Changes to a minibinder against a DUF4136 domain-containing protein

The target was a DUF4136 domain-containing protein from Sphingomonadales.

Target sequence: MKAPFFLLAAAALLSSCSAKIDTRVMSSGVQGPSAAGYIVVPPANLESPAYHQSKALIAKQLSAKGYQAANDGSLYLEVGIAARPASLSLRQSGKLLAEASTKRRAGKCQNQEYRLTVALTRISDGAEIYRGSAGEYHCKQPLEAVLPQLVGAALADLGNPKGDYVNSRWIKHRWFR

Starting binder sequence: GKVNFAGFIDWEFPFKEDEEKIEKMFKEYKEMKKKAKTEGDYKKLLELKGKMFYFISEVFLNN

Modelled complex:
């Protein structure tokens, strides 16, 4: 009778291998630093917890970049967040790469596509000075756990927009991810 | 239908009622954008744009 501890230790060692997470980023806007105040519009209805968390994370990163929430701000902040089921082979062609993943997947967990978009628009003339959008696919992490990464990626190019690209990050698997 | 707004490219709405609502907002947004001239006009336009962002988030976070 062997201790299940060795099996858990072996599984933990296998889970310590790195996994690659791709962040799909789109950014556009004006070049150069532009510290300014921005307006945060209250929602018409009750916000979801994920929306609340995202606004807090965005405010923290904008503050670090010299942007402050202000009632008389010159910029308008817009935030969009979405989650939908997706398949692992979804993205190969230009439009819809695979059928919608509303059906039960054949694999182990249902892959989710998470996406967050932020936009800063100058109120005086309607010019969109920045738009950043970040998306990731996850099957085991809830949206709330991914929001800090999405916010960081969506705001990373503020003042230096780079168009469409993919960043990769490596994460340690303590357990199966 | 499919959504192509604010970086949510080719996102399919789960219900036609929600799709029709966002399409109506889009029409209103486009008409206001054509007519916007003053800072007050742009503020109203951007409030509508923000409402559209929020609506999309509510649909796809509650689904």
């Amino acid at each position: 009778m062997k201790a299940p501890f060795f099996l858990l230790a072996a599984a933990a060692l296998l889970s310590s291998c790195s996994a690659k997470i791709d962040t799909r980023v789109m950014s556009s806007g004006v070049q150069g630093p532009s510290a300014a105040g921005y307006i945060v519009v209250p929602p018409a209805n009750l916000e979801s917890p994920a929306y609340h968390q995202s606004k807090a994370l965005i405010a923290k990163q904008l503050s670090a970049k010299g942007y402050q929430a202000a009632n008389d701000g010159s910029l308008y902040l817009e935030v969009g967040i979405a989650a939908r089921p997706a398949s692992l082979s979804l993205r190969q062609s230009g439009k819809l790469l695979a059928e919608a993943s509303t059906k039960r997947r054949a694999g182990k967990c249902q892959n989710q596509e998470y996406r967050l978009t932020v936009a800063l628009t100058r109120i005086s003339d309607g010019a969109e000075i920045y738009r950043g959008s970040a998306g990731e696919y996850h099957c085991k992490q809830p949206l709330e756990a991914v929001l800090p990464q999405l916010v960081g990626a969506a705001l990373a190019d503020l003042g230096n927009p780079k168009g469409d690209y993919v960043n990769s990050r490596w994460i340690k698997h303590r357990w199966f991810r | 239908g499919k959504v192509n707004f604010a970086g949510f490219i080719d996102w399919e709405f789960p219900f036609k009622e929600d799709e029709e609502k966002i399409e109506k907002m889009f029409k209103e947004y486009k008409e206001m954008k054509k007519k916007a001239k003053t800072e007050g006009d742009y503020k109203k336009l951007l409030e509508l744009k923000g409402k559209m962002f929020y609506f999309i988030s509510e649909v796809f976070l509650n689904n």

All structures and outcomes below were predicted by computation, and none was measured.

Step 1 made two changes to the starting binder, which served as the first reference: Phe8Leu in a loop and Leu46Val in helix 2. Phe8 had rested against target Gly80, Ile81, Ala82, Arg115 and Thr117, and binder Leu46 against target Tyr76, Thr121 and Ile123. The variant was predicted to bind far worse and had no reliable placement on the target. Smaller side chains may have left these patches underfilled, though neither change was tested alone.

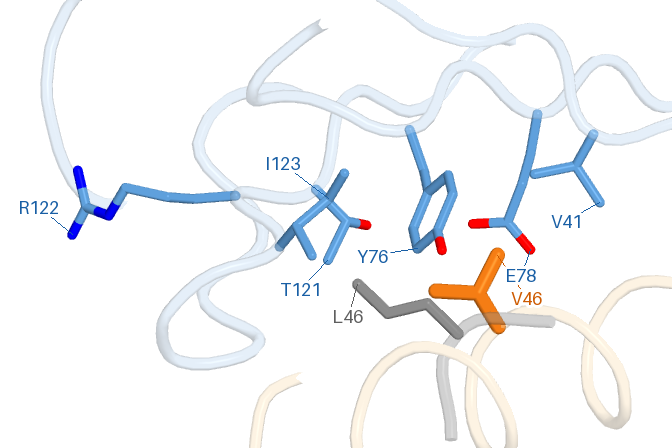
Binder Leu46Val, with the old side chain in gray, the new one in orange, and target residues including Tyr76, Thr121 and Ile123 in blue. Dashes in these pictures mark polar contacts in a single prediction; the description keeps to bonds found in a majority of the models.

Step 2 combined Glu39Gln and Lys49His in helix 2. Glu39 had touched target Ile123 and Ser124, while Lys49 had formed salt bridges with target Glu78 and Glu128, near the like charge of Arg131. This was a far poorer predicted binder, with an uncertain binding position. Histidine is shorter than lysine and mostly neutral, so it probably could not replace the salt bridges.

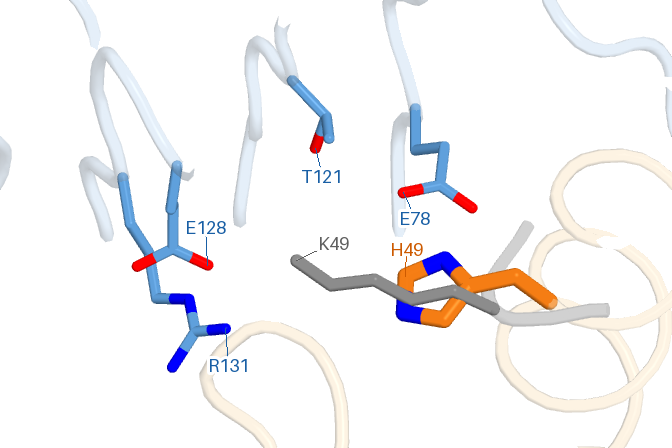
Binder Lys49His with target Glu78, Thr121, Glu128 and Arg131.

Step 3 tried Glu12Val, at a loop position with no consistent target contact. Predicted binding was far worse, and no dependable complex emerged. The contacts did not explain the loss.

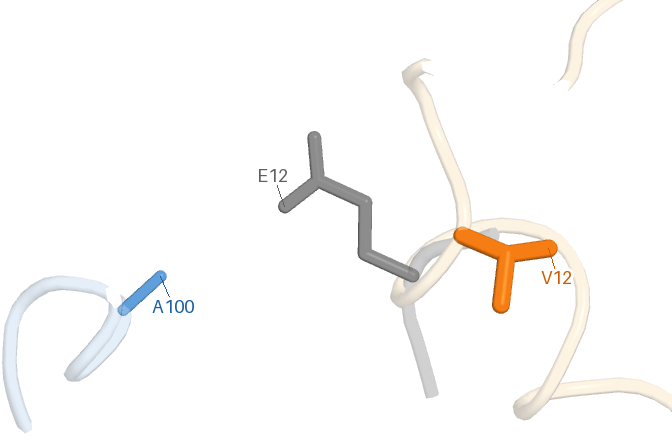
Binder Glu12Val, overlaid on the reference pose, with target Ala100.

Step 4 changed helix 2 with Lys43Arg, Leu46Ile and Phe53Tyr. Lys43 had touched target Ile123, Leu46 had covered target Tyr76, Thr121 and Ile123, and Phe53 had lain on target Glu78, Val79 and Thr117. The variant was predicted to bind better and became the reference, carrying all three changes forward. The new residues kept those contacts, and Tyr53 also reached target Gly80. Binder Ile9, Tyr54 and Leu61 picked up target Met26, Leu46 and Ser48, respectively, while binder Glu47 left target Tyr76. These conservative changes may have refined the fit against the target's strands, but their shares could not be separated here.

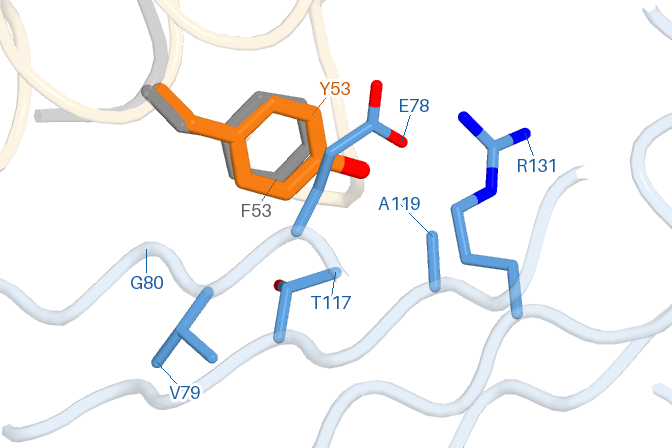
Binder Phe53Tyr with target residues including Glu78, Val79, Gly80 and Thr117.

Step 5 introduced Glu39His in helix 2, where the glutamate had touched target Ser124. The result was a far poorer predicted binder that could not be placed reliably. Step 2 had also removed this negative charge, so it may have mattered, although it formed no salt bridge with the target.

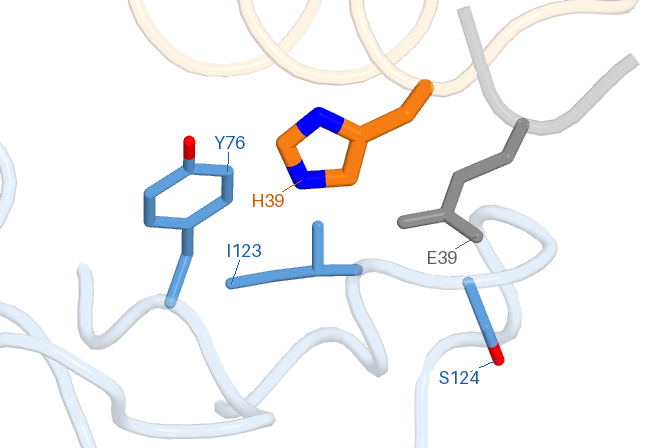
Binder Glu39His with target Tyr76, Ile123 and Ser124.

Step 6 brought Tyr42Phe, Glu58Tyr and Phe60Ile into helix 2. Tyr42 had leaned on the target loop of Ser124, Asp125 and Gly126, Glu58 had grazed target Leu46, and Phe60 had touched target Ala82. The variant was predicted to bind far worse. Its position was too uncertain to trace the loss to any one change.

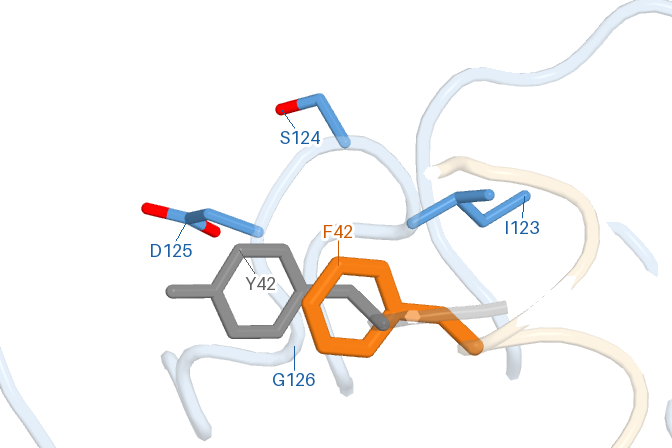
Binder Tyr42Phe with target Ile123, Ser124, Asp125 and Gly126.

Step 7 paired Trp11His in the loop with Tyr42Arg in helix 2. Trp11 had spread across target Ala82, Ala83, Arg84, Glu113 and Arg115, and Tyr42 had met target Ser124 to Gly126. Predicted binding fell sharply, with no convincing arrangement of the complex. Histidine probably could not cover as much surface as tryptophan, though the arginine may also have contributed.

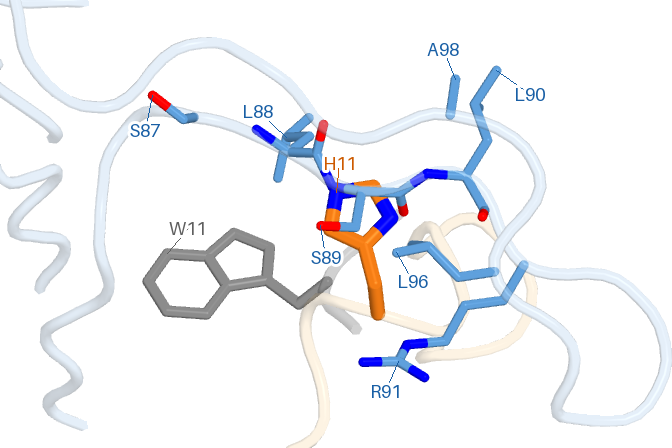
Binder Trp11His, overlaid on the reference pose, with target Ser87 to Arg91, Leu96 and Ala98.

Step 8 tried Trp11Gln with Tyr53Phe. Trp11 had covered that same broad patch, and Tyr53 had lain on target Glu78, Val79, Gly80 and Thr117. This was a far poorer predicted binder. Gln11 retained only target Arg84, and Phe53 traded target Gly80 and Thr117 for Ala119. Among other shifts, binder Asp10 lost its backbone hydrogen bond to target Arg84, while binder Arg43 gained a hydrogen bond to target Tyr76. Reduced aromatic packing was a likely cause, to which either change could have contributed.

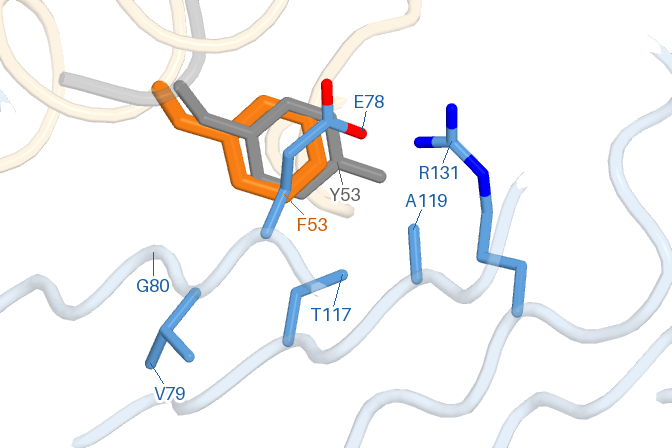
Binder Tyr53Phe with target residues including Glu78, Gly80, Thr117 and Ala119.

Step 9 combined Glu12Asp and Asn62Asp in loops with Ile56Leu in helix 2. In the reference, Glu12 had touched target Arg91, Asn62 had brushed target Leu46, and Ile56 had just reached target Ile81 and Ala82. The variant was predicted to bind far worse and lacked a credible pose. Such limited contacts offered no clear explanation.

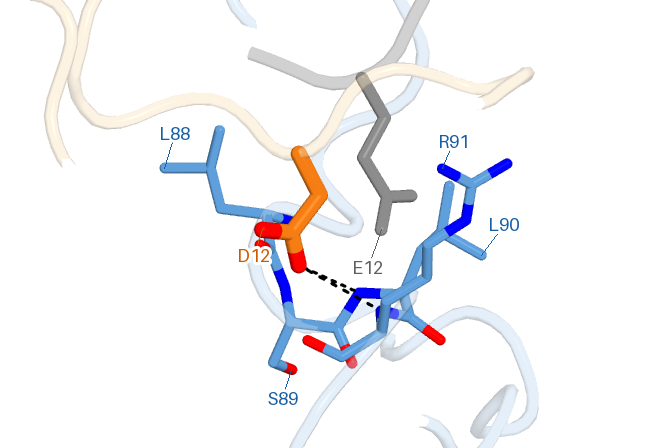
Binder Glu12Asp with target Leu88, Ser89, Leu90 and Arg91.

Step 10 made Asp10Gly in the loop and Ile22Phe in helix 1. Asp10 had formed a backbone hydrogen bond to target Arg84, and Ile22 had made no lasting target contact. The variant was a far better predicted binder and became the reference with both changes. Gly10 kept the hydrogen bond, Phe22 stayed off the interface, and binder Ile9 lost target Met26, so contacts did not account for the gain. Glycine may have eased the loop's conformation, or phenylalanine may have improved the binder's internal packing.

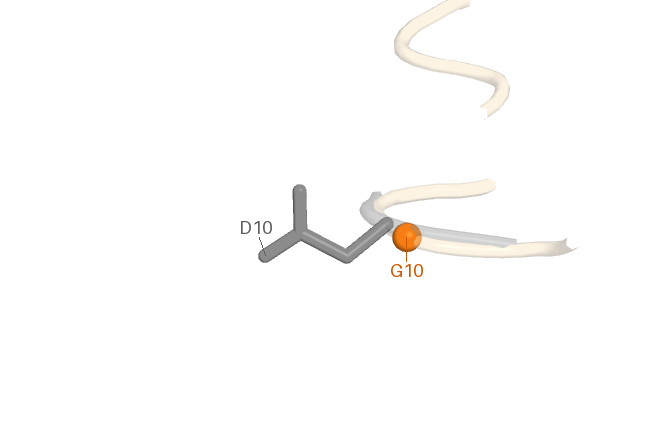
Binder Asp10Gly, with no target residue near enough to be drawn.

Step 11 combined Phe8Tyr and Ile9Val in the loop with Ser57Gly in helix 2. Phe8 had contacted target Gly80, Ile81, Ala82, Arg115 and Thr117, and Ile9 had grazed target Arg84. Ser57 had touched target Tyr51 and hydrogen-bonded to the backbone of target Ile81. The variant was predicted to bind worse. Tyr8 kept only target Ala82 and Arg115, Val9 had no regular partner, and Gly57 merely brushed target Ile81. The lost packing and hydrogen bond probably outweighed a salt bridge gained between binder Lys49 and target Glu78.

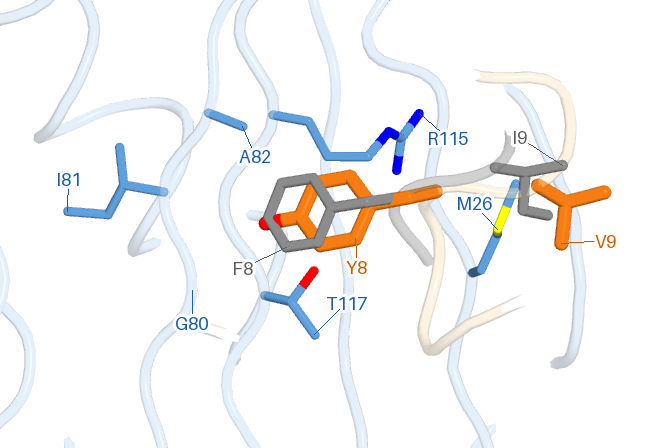
Binder Phe8Tyr and Ile9Val with target Met26, Gly80 to Ala82, Arg115 and Thr117.

Step 12 tested Glu47Ala in helix 2, where the glutamate had rested on target Tyr76. Predicted binding was about the same, and the reference stayed. Ala47 gave up the contact, which suggested that it had contributed little.

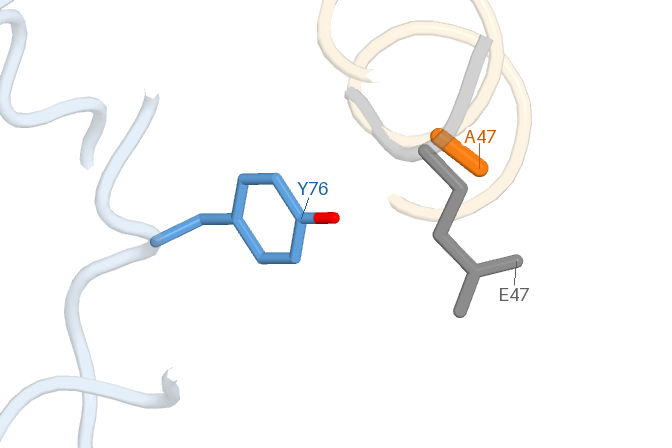
Binder Glu47Ala with target Tyr76.

Step 13 made Ser57Thr, replacing the serine that had touched target Tyr51 and bonded to the backbone of target Ile81. This was a comparable predicted binder, and the change was not kept. Thr57 preserved both interactions and added target Leu46, while binder Tyr54 lost target Pro43. The shared hydroxyl probably let either residue serve.

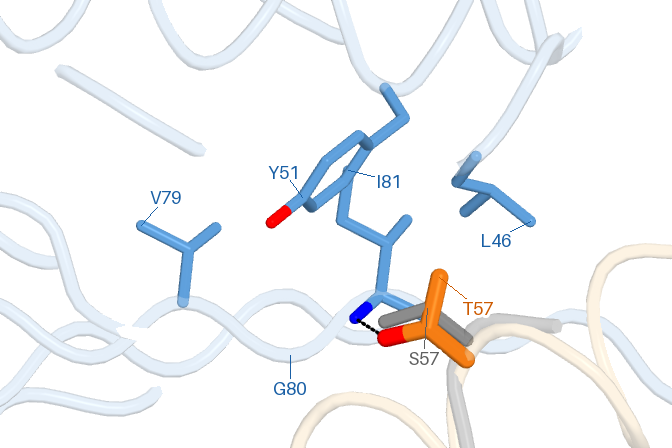
Binder Ser57Thr with target residues including Leu46, Tyr51 and Ile81.

Step 14 introduced Ala6Pro in the loop, where the alanine's backbone had hydrogen-bonded to target Thr117. The variant was predicted to bind better and became the reference. Pro6 lay against target Arg131, and binder Gly7 took over the bond to Thr117. Target Glu78 gained a contact with binder Ile46 and a salt bridge with binder Lys49, although some packing on target Ile123, Pro43 and Ala82 was lost. Proline restricts the backbone and may have held the loop in a suitable shape.

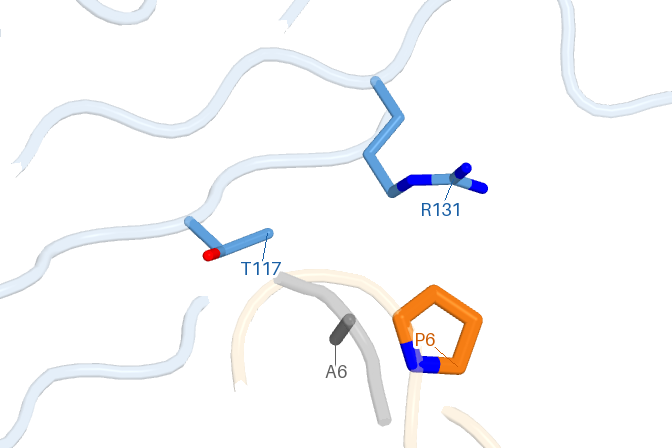
Binder Ala6Pro with target Thr117 and Arg131.

Step 15 tried Arg43Lys in helix 2. The arginine had touched target Tyr76 and Ile123 and hydrogen-bonded to Tyr76. The result was a poorer predicted binder. Lysine kept the packing but lost the hydrogen bond, so arginine's longer reach and guanidinium group likely mattered.

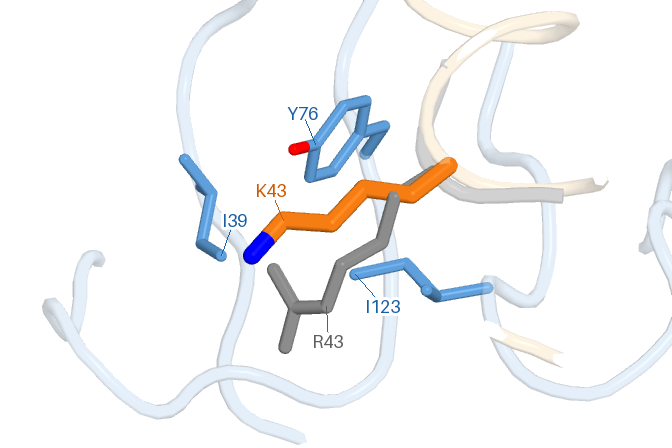
Binder Arg43Lys with target Ile39, Tyr76 and Ile123.

Step 16 combined Gly10Asp, Lys49Arg and Tyr53Phe. Gly10 had bonded through its backbone to target Arg84, Lys49 had engaged target Glu78, Glu128 and Thr121, and Tyr53 had covered target Glu78 to Gly80 and Thr117. The variant was predicted to bind far worse. Those interactions largely survived, but Arg49 sat near the positive charge of target Arg131, and binder Tyr54 and Leu61 shifted their contacts. Charge repulsion, a less accommodating loop or the missing hydroxyl could each have played a part.

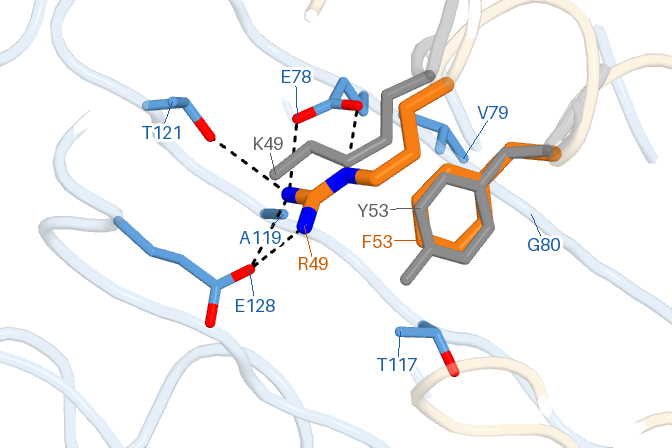
Binder Tyr53Phe and Lys49Arg with target residues including Glu78, Thr117, Thr121 and Glu128.

The best design overall was the reference from step 14, a far better predicted binder than the start, with a confidently modelled interface. It carried Ala6Pro, Asp10Gly, Ile22Phe, Lys43Arg, Leu46Ile and Phe53Tyr.

Final binder sequence: GKVNFPGFIGWEFPFKEDEEKFEKMFKEYKEMKKKAKTEGDYRKLIELKGKMYYFISEVFLNN

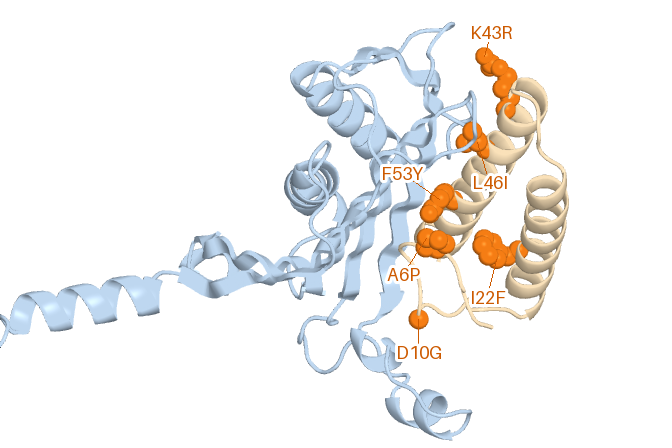
The final complex, with the target in pale blue, the binder in pale orange and side chains that differ from the start as orange spheres.

The predictions favored a binder loop that laid large aromatics, Phe8 and Trp11, on the target's strands around Ala82 and Arg115, with backbone hydrogen bonds to target Thr117 and Arg84. Proline was favored at binder position 6, and Gly10 and Phe22 were favored as a pair. Along helix 2, the preferred arrangement had Arg43 bonding to target Tyr76, Lys49 bridging target Glu78 and Glu128, and a small hydroxyl side chain at position 57 for the backbone of target Ile81. Binder Ile46 and Tyr53 supplied aliphatic and aromatic packing, though neither was tested alone, while binder Tyr54 and Leu61 covered the area around target Tyr51. Binder position 47 tolerated alanine. The predictions argued against valine at binder position 12 and histidine at 39 and, on the evidence of combined changes only, against shrinking Trp11 or replacing Phe8, Tyr42 or Lys49.